Q: The starting design is an antibody Fv directed at major sperm protein from Trichinella.

Target sequence: MEKNSEEIAVIPKGDIWLNWPCLGDQVTNMQIINTGNRPLAWQLSSNHEERYQFMPSRGSLLGNSSVKVCITVKAFSLEAENLELIDDEIIVQWVEDREQRAKFNPKLFDQAKAKWKSVRVRYNA

Starting design: VH: EVQLVESGGGLVQPGGSLRLSCAASGFGSIPLESHWVRQAPGKGLEWVASISLNSGIASYADSVKGRFTISADTSKNTAYLQMNSLRAEDTAVYYCARVHAGGSGDLVNAVYFKYWGQGTLVTVSS VL: DIQMTQSPSSLSASVGDRVTITCRASQSDIENLAWYQQKPGKAPKLLIYSIDELQSGVPSRFSGSRSGTDFTLTISSLQPEDFATYYCQQSDDWPTFGQGTKVEIK

In silico complex, binder last:
């Protein structure tokens, strides 16, 4: 039932690709789109919060609107043979904003089970 | 590094209670869900319960509804399973598991268990 | 609940064999399917998620596929470390697992 009410689309639809080696900070973009009619509160997280910075990292999306997120990836190192073991993820979580406000209200995440989608981050050799 | 450590298993008589704990570490900023999955001796895997780490909202398999309660203390990075009115069929190894969010897909709330603890044995026997 | 019927329940194979294991879903349109490997006394290990995506660190001899309501795990050339029990799992609704397939040395 919940899978038929997808409200959030993410661009790129597939993986986010960045360049290896990551000797300096890299910048890329992701777009988050509210495809439904109801306003949503959204937020981003990562299993490597030391590497990934998001601007904005959270917000509100009215129905049929979108936001572009700037992703900054901090320089980091790995042994070359470990590149294929990278399991970096960015998670988009969202909840309905029943008050239809344009301003982010973090309390909404305390009140409802969030829906989520994931985006894997990959590195070109 | 990610680590899940279960504790609290043991031998208990039918009708008794036990509380299982799952201490978690290494998850960064992603706190999606904590789950319990059990495996009776010589049998397959059975999902038991889950809790949303953002809201505290819990869900239960029909076989344990009304008897088991899942909870979490995010300040201690620990999830719990309170098991009451235990029955012989509850005998199993209980695993704590955390969700792998999956790769880049269009699927909402995909539940794949990447992270597992070592399991703790609960034996319910007269 | 969505039931996952796994077959065969066990099989015997030799190192180097191609092994296939099938899960059949009780409903169409299953999108969230994973495969796990479990060795005796150990927790399950995630191999494949989202039907055909390999988990990090899983050898490429493992692959997943679907045909309608049938989902298949394939090991292209069985290795000594692959003797284990394998489970499928869906989460389009509450998570449910197949009954398991034990892969034994011939």
């Amino acid at each position: 039932m919940e899978k038929n009410s997808e409200e959030i689309a993410v661009i790129p639809k597939g993986d986010i690709w960045l360049n290896w080696p990551c000797l300096g900070d890299q910048v890329t973009n992701m777009q988050i789109i509210n495809t439904g009619n109801r306003p949503l509160a959204w937020q981003l997280s990562s299993n490597h919060e030391e590497r990934y910075q998001f601007m904005p990292s959270r917000g509100s999306l009215l129905g049929n609107s979108s936001v572009k997120v700037c992703i900054t990836v901090k320089a980091f190192s790995l042994e070359a043979e470990n590149l294929e073991l990278i399991d970096d993820e960015i998670i988009v979580q969202w909840v309905e904003d029943r008050e239809q406000r344009a301003k982010f209200n973090p309390k909404l995440f305390d009140q409802a089970k969030a829906k989520w989608k994931s985006v894997r981050v990959r590195y070109n050799a | 590094e990610v680590q899940l450590v279960e504790s609290g298993g043991g031998l208990v008589q039918p009708g008794g209670s036990l509380r299982l704990s799952c201490a978690a570490s290494g998850f960064g900023s992603i706190p999606l869900e904590s789950h319990w999955v059990r495996q009776a001796p010589g049998k397959g895997l059975e999902w038991v319960a889950s809790i949303s780490l953002n809201s505290g909202i819990a869900s239960y398999a029909d076989s344990v509804k009304g008897r088991f309660t899942i909870s979490a203390d995010t300040s201690k990075n620990t999830a719990y399973l309170q098991m009451n009115s235990l029955r012989a069929e509850d005998t199993a190894v209980y695993y704590c598991a955390r969700v792998h969010a999956g790769g880049s897909g269009d699927l909402v709330n995909a539940v794949y268990f990447k992270y597992w603890g070592q399991g703790t044995l609960v034996t319910v026997s007269s | 609940d969505i039931q996952m019927t796994q077959s065969p329940s066990s099989l015997s194979a030799s190192v180097g064999d191609r092994v296939t294991i099938t899960c059949r879903a009780s409903q169409s349109d299953i999108e969230n399917l994973a495969w796990y490997q479990q060795k005796p006394g150990k927790a399950p290990k995630l191999l494949i998620y989202s039907i055909d995506e390999l988990q990090s660190g899983v050898p490429s001899r493992f692959s997943g596929s679907r045909s309608g309501t049938d989902f298949t795990l394939t090991i292209s050339s069985l290795q000594p470390e692959d003797f284990a029990t394998y489970y499928c799992q869906q989460s389009d609704d509450w998570p449910t697992f197949g009954q398991g397939t034990k892969v034994e040395i011939k």

How does it sit?

A: All structures and outcomes here are computed predictions, and none comes from an experiment. Binder residues are marked HC or LC, for heavy or light chain, and numbered sequentially along each.

HC CDR3 lies along the target strand from Lys115 to Arg120, hydrogen-bonding to its backbone. HC Ile30 and Leu32 rest against target Ile91 and Trp116, respectively. Salt bridges, HC CDR2 and LC Ser56 add to this footprint.

Q: What is expected of tyrosine in place of HC Val99, which grazes target Trp116, and lysine in place of HC His100, which hydrogen-bonds to target Glu89?

A: Binding is likely impaired relative to the start. The mutant has no reliable pose, so the cause is unclear.

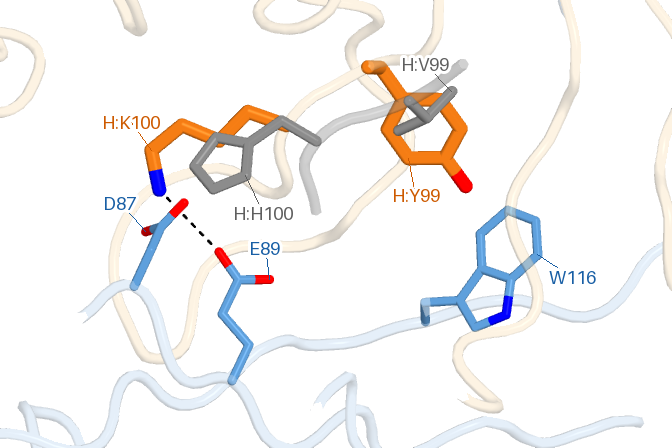
HC Lys100 and Tyr99 near target Asp87, Glu89 and Trp116, with old side chains gray, new ones orange and target residues blue. Dashes in these pictures mark polar contacts in a single prediction; the description keeps to bonds found in a majority of the models.

Q: Is binding impaired by leucine in place of HC Ile30 and phenylalanine in place of HC Asp106? The isoleucine touches target Ser45, Ser46, Asn47 and Ile91; the aspartate pairs with target Lys13.

A: Yes, severely, in the prediction. No dependable pose emerges, but phenylalanine cannot keep the salt bridge, and leucine's different branching may fit poorly.

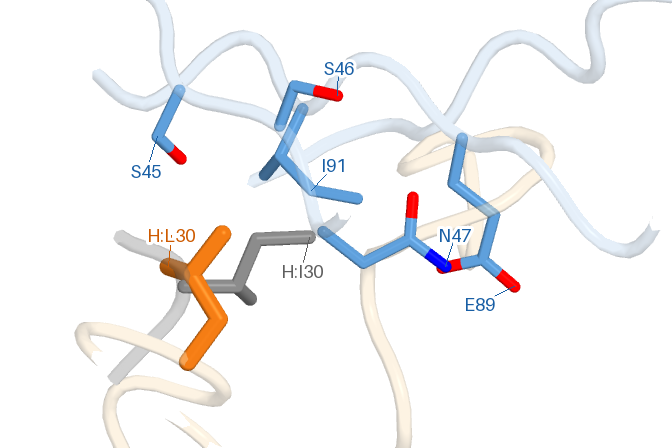
HC Leu30, overlaid on the earlier pose, near target Ser46, Asn47 and Ile91.

Q: Is binding stronger or weaker with valine in place of HC Glu33 and tryptophan in place of LC Ser56? The glutamate pairs with target Lys113 and touches Trp116; the serine contacts target Leu85, Ile86 and Arg120.

A: It is predicted to be much weaker. The placement is uncertain, though losing the salt bridge is a plausible cost.

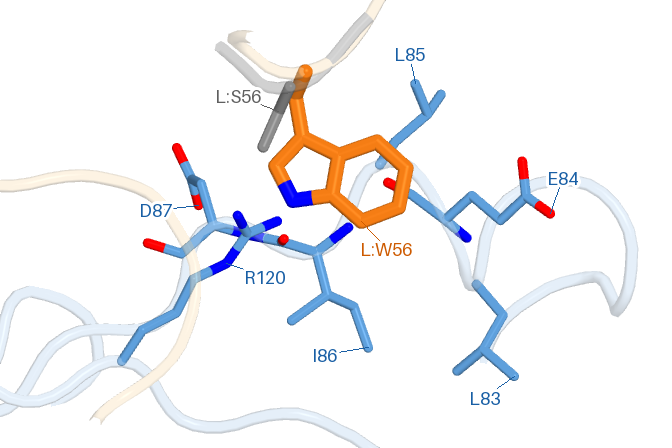
LC Trp56, overlaid on the earlier pose, near target Leu85, Ile86 and Arg120.

Q: Is binding lost with serine in place of HC Gly28, tyrosine in place of HC Ser52 and glutamate in place of HC Val108? The glycine skims target Ser46, Asn47 and Glu49, the serine meets target Lys113, and the valine lies against target Glu6, Trp94, Lys115 and Lys117.

A: Yes, computed binding declines sharply, with no trustworthy pose. Glutamate may be a poor substitute for valine's nonpolar packing, despite the nearby lysines.

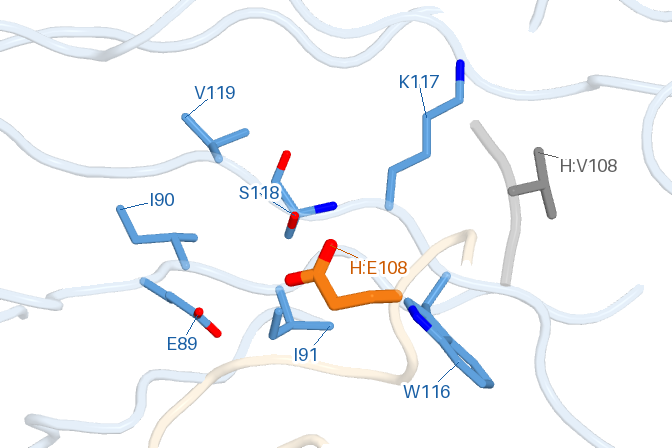
HC Glu108, overlaid on the earlier pose, near target Trp116, Lys117 and Ser118.

Q: Is binding unchanged by alanine in place of HC Pro31, glutamate in place of HC Ser55 and glycine in place of HC Ala110? The originals respectively brush target Gln93, rest on Ala112 and graze Trp116.

A: No, predicted binding drops steeply. Those modest contacts don't explain it, and the new ones are uncertain.

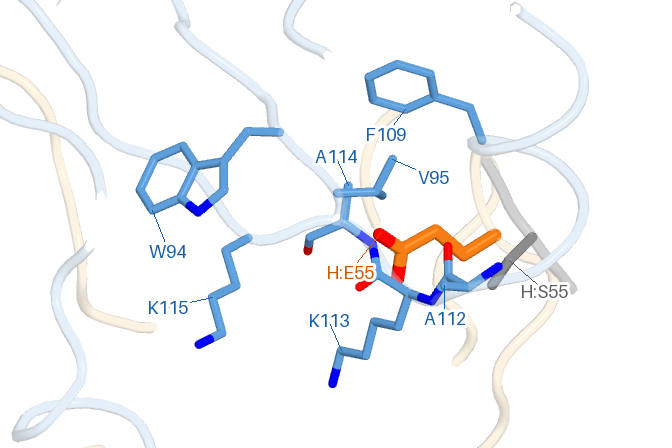
HC Glu55, overlaid on the earlier pose, near target Ala112 and Lys113.

Q: What about serine in place of HC Asn54, glutamine in place of HC Ala101 and alanine in place of HC Ser104? The asparagine hydrogen-bonds to target Phe109 and Ala112, the old alanine contacts target Ile91 and Ser118, and the old serine bonds to target Gly14, Asp15 and Arg120.

A: Binding is likely much impaired. The pose is unresolved, but lost hydrogen bonds or crowding by glutamine could contribute.

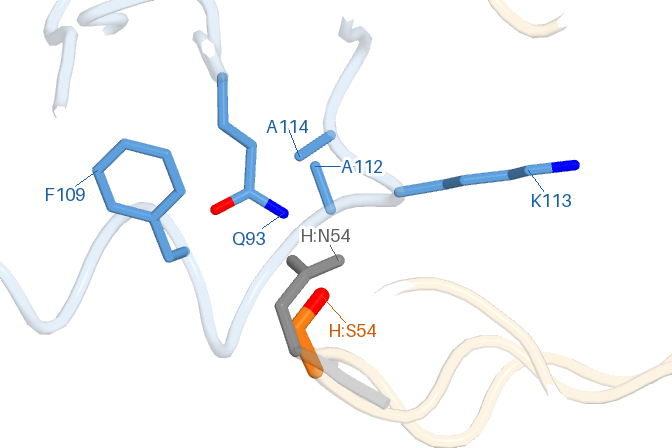
HC Ser54 near target Phe109 and Ala112.

Q: Does binding suffer with histidine in place of HC Gly28, near target Glu49, and lysine in place of HC Ser52, against target Lys113?

A: Yes, a large loss is predicted. Without a settled pose, repulsion between the lysines is only a guess.

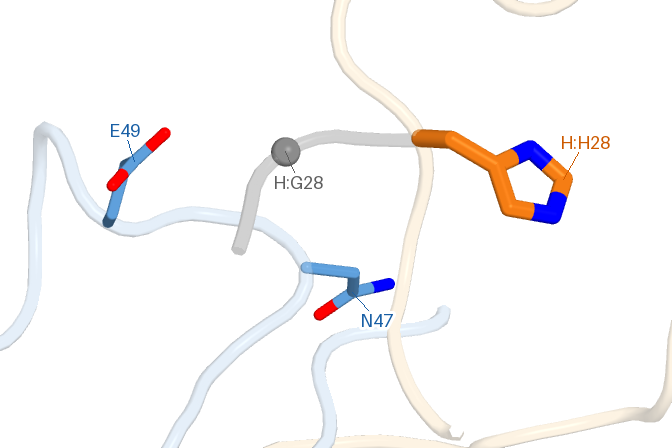
HC His28, overlaid on the earlier pose, near target Asn47 and Glu49.

Q: Take asparagine in place of HC Val99, tyrosine in place of HC Ala101 and isoleucine in place of HC Val111. The first site grazes target Trp116, the second meets target Ile91 and Ser118, and the third has no lasting contact. Stronger or weaker?

A: Weaker, as modelled, with no clear placement. Tyrosine may be too large for alanine's space.

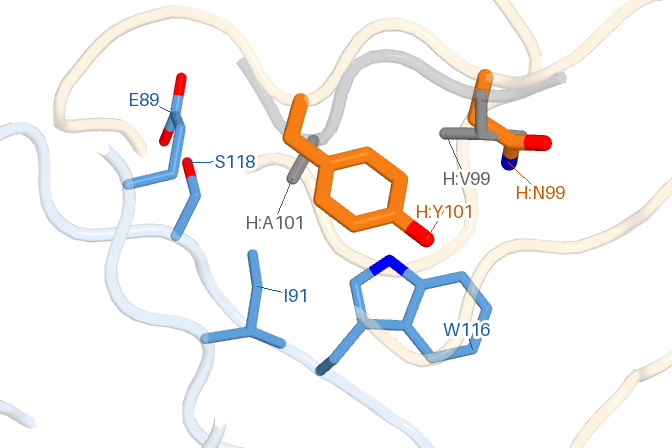
HC Tyr101 and Asn99 near target Ile91, Trp116 and Ser118.

Q: Is binding lost with proline in place of HC Gly28 and leucine in place of HC Gly105? These glycines lightly touch the target around Glu49 and Ser118, respectively.

A: Yes, expected binding falls a long way. The geometry is uncertain, but either mutation could restrict a backbone shape that glycine permits.

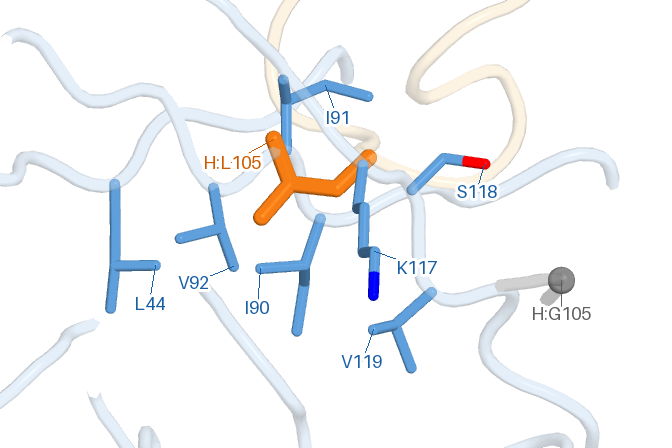
HC Leu105, overlaid on the earlier pose, near target Lys117, Ser118 and Val119.

Q: Does binding stay the same with asparagine in place of HC Gly28, beside target Asn47, and aspartate in place of HC Glu33, the partner of target Lys113?

A: No, computed binding goes far down, and no pose is convincing. Aspartate keeps the charge but may lack the reach.

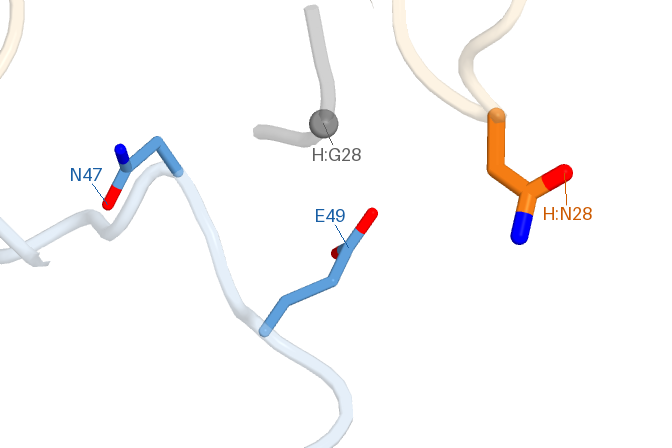
HC Asn28, overlaid on the earlier pose, near target Asn47 and Glu49.

Q: What is expected of lysine in place of HC Asn54, isoleucine in place of HC Ser104 and tyrosine in place of HC Val108? The asparagine and serine bond to target backbone, and the valine nestles against target Trp94.

A: Binding is likely greatly impaired. The new contacts are unclear, though added bulk at every site could disrupt the fit.

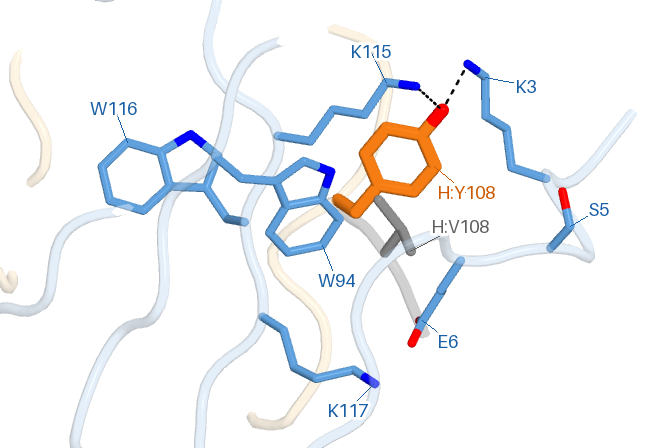
HC Tyr108 near target Glu6, Trp94, Lys115 and Lys117.

Q: Is binding impaired by valine in place of HC Ser55, on target Ala112, and glycine in place of HC Ala110, which just reaches target Trp116?

A: Yes, heavily, by prediction, with no reliable pose. Both mutants that alter this pair fare badly, so neither position can be singled out. The start remains the best design so far.

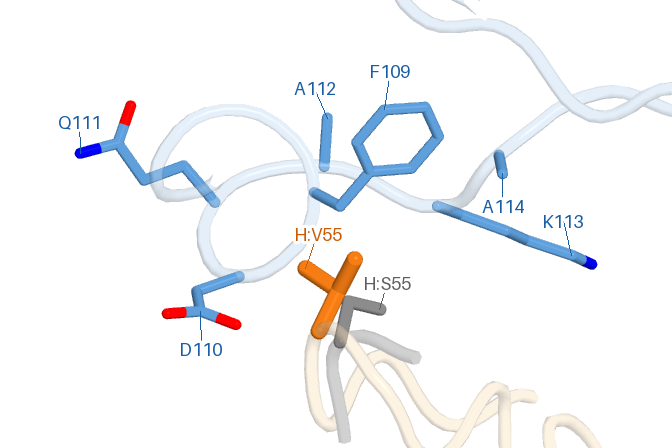
HC Val55, overlaid on the earlier pose, near target Ala112 and Lys113.

Q: Is binding stronger or weaker with histidine in place of LC Tyr49 and phenylalanine in place of LC Ser56? The framework tyrosine brushes target Arg120; the serine touches target Leu85 and hydrogen-bonds to Arg120 and the Ile86 backbone.

A: Neither: it is predicted to be about on par, and the mutations are not kept. LC His49 makes no steady contact, while LC Phe56 lies on target Leu85 without serine's hydrogen bonds. HC Ser29 loses its bonds to target Ser46, but HC Gly105 gains a backbone bond with target Ser118. The gains and losses may cancel.

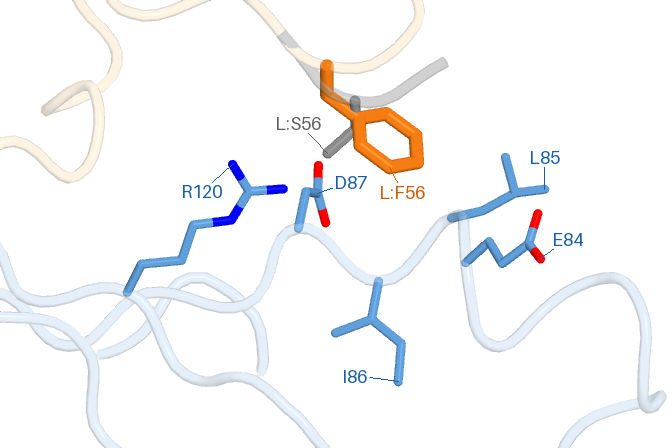
LC Phe56 near target Leu85, Ile86 and Arg120.

Q: Is binding lost with threonine in place of HC Ser29 and aspartate in place of HC Ser52? The first serine bonds to target Ser46's backbone and touches Glu49; the second rests on target Lys113.

A: No, a gain is predicted, making this the best design so far. HC Asp52 stays against target Lys113 and adds a hydrogen bond to the target Ala114 backbone. HC Thr29 only grazes target Glu49, and HC Ile30 loses packing, while HC Leu32 reaches target Ile91 and HC Gly102 bonds to target Glu89. An acid beside lysine plausibly helps, though its effect is not isolated.

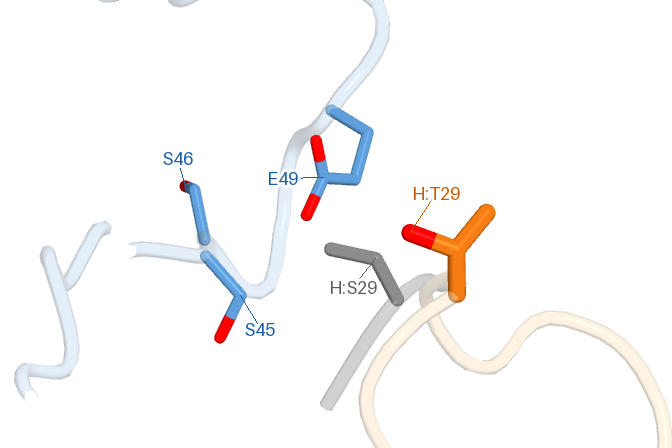
HC Thr29 near target Ser45, Ser46 and Glu49.

Q: On that design, is binding unchanged by serine in place of HC Gly28, serine in place of HC Thr29 and threonine in place of LC Trp94? The HC residues skim target Glu49, the glycine also Ser46, and the tryptophan brushes target Met1.

A: No, modelled binding goes up, and all three carry forward. The restored HC Ser29 hydrogen-bonds to target Glu49 through backbone and side chain, which may explain the gain. HC Ser28 touches the target only lightly, and LC Thr94 has no persistent contact.

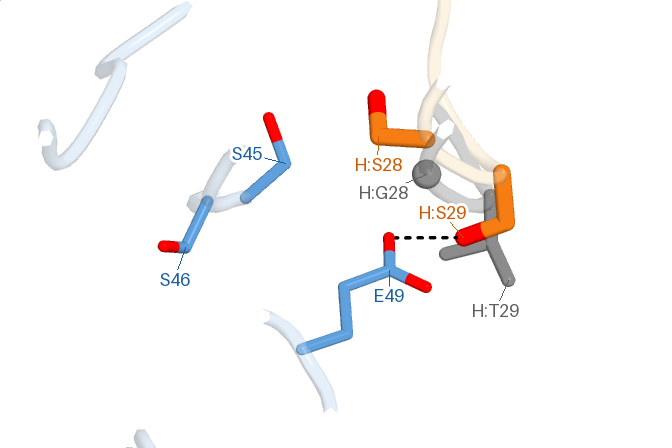
HC Ser29 and Ser28 near target Ser45, Ser46 and Glu49.

Q: What is expected of lysine in place of HC Pro31, which brushes target Gln93, and serine in place of HC Leu107, which skims target Trp116 and Lys117?

A: Binding is likely improved over the best design so far, and both are kept. HC Lys31 hydrogen-bonds through its backbone to target Gln93, HC Ile30 regains target Ser46, Asn47 and Ile91, and HC Ser107 stays peripheral. Proline lacks an amide hydrogen, so removing it may matter more than adding a charge.

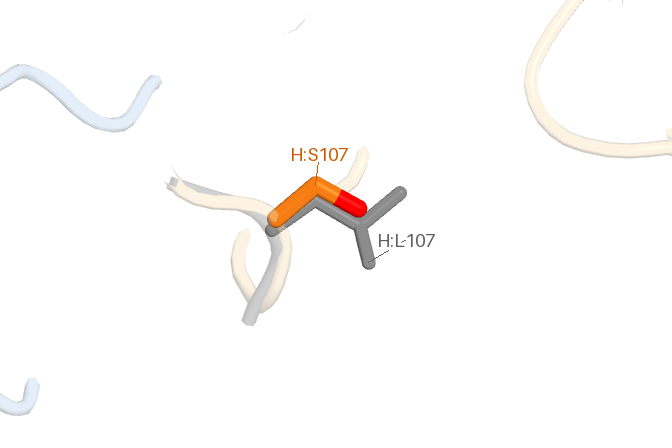
HC Ser107, with no target residue close enough to draw.

Q: Is binding impaired by isoleucine in place of HC Lys31 and serine in place of HC Gly103? The old residues bond through their backbones to target Gln93 and Ser118, respectively.

A: Yes, it is predicted to be impaired, so neither is kept. HC Ile31 retains its bond, but HC Ser103 does not. HC Gly102 picks up target Ser118, while LC Ser56 loses its bonds to target Ile86 and Arg120. A side chain at HC position 103 may shift the loop.

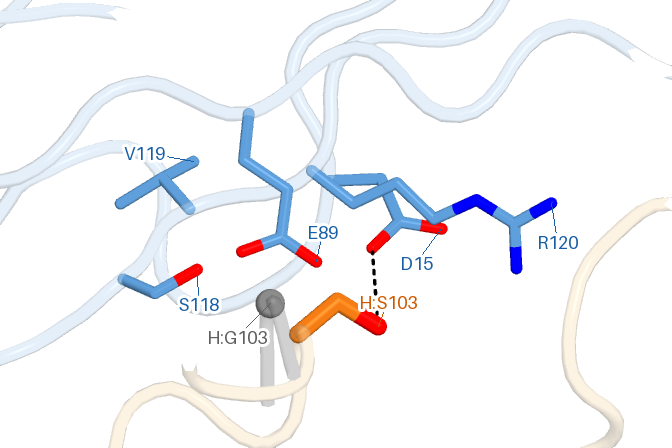
HC Ser103 near target Asp15, Ser118 and Arg120.

Q: Which design is best overall?

A: It is this one: VH: EVQLVESGGGLVQPGGSLRLSCAASGFSSIKLESHWVRQAPGKGLEWVASIDLNSGIASYADSVKGRFTISADTSKNTAYLQMNSLRAEDTAVYYCARVHAGGSGDSVNAVYFKYWGQGTLVTVSS VL: DIQMTQSPSSLSASVGDRVTITCRASQSDIENLAWYQQKPGKAPKLLIYSIDELQSGVPSRFSGSRSGTDFTLTISSLQPEDFATYYCQQSDDTPTFGQGTKVEIK

It differs from the start at HC Ser28, Lys31, Asp52 and Ser107, and LC Thr94. Its predicted binding is far better, with moderate confidence in the modelled interface.

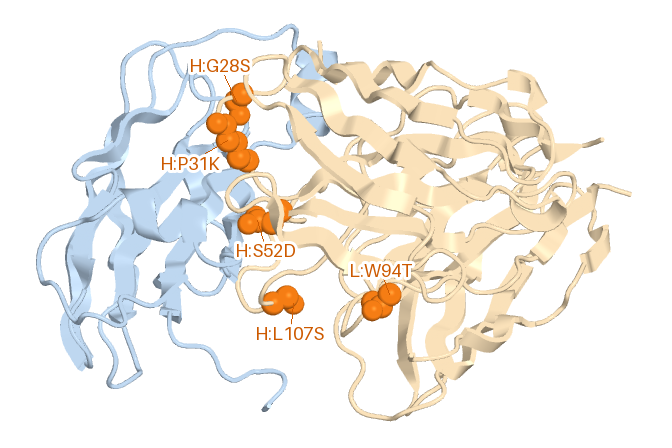
The final complex, with the target pale blue, the binder pale orange and side chains that differ from the start as orange spheres.

Q: What does this target want from a binder?

A: The predictions favor an HC CDR3 that follows the target strand around Trp116 and Ser118. That means small residues at HC 101 to 103 and 105 for backbone hydrogen bonds, HC Asn109 bonding to the strand, and compact, nonpolar HC Val108 against target Trp94. Hydrophobic HC Ile30 and Leu32 cover target Ile91.

Around that core, they favor acidic HC Glu33 and Asp52 beside target Lys113, HC His100 at target Glu89, HC Lys114 at target Asp87, serines at HC 28 and 29 near target Glu49, and a backbone at HC 31 free to bond with target Gln93.

They disfavor added bulk along the strand, shortening or neutralizing HC Glu33, and large or positive residues at HC 52. Every mutant combines mutations, so these preferences for single positions remain inferences.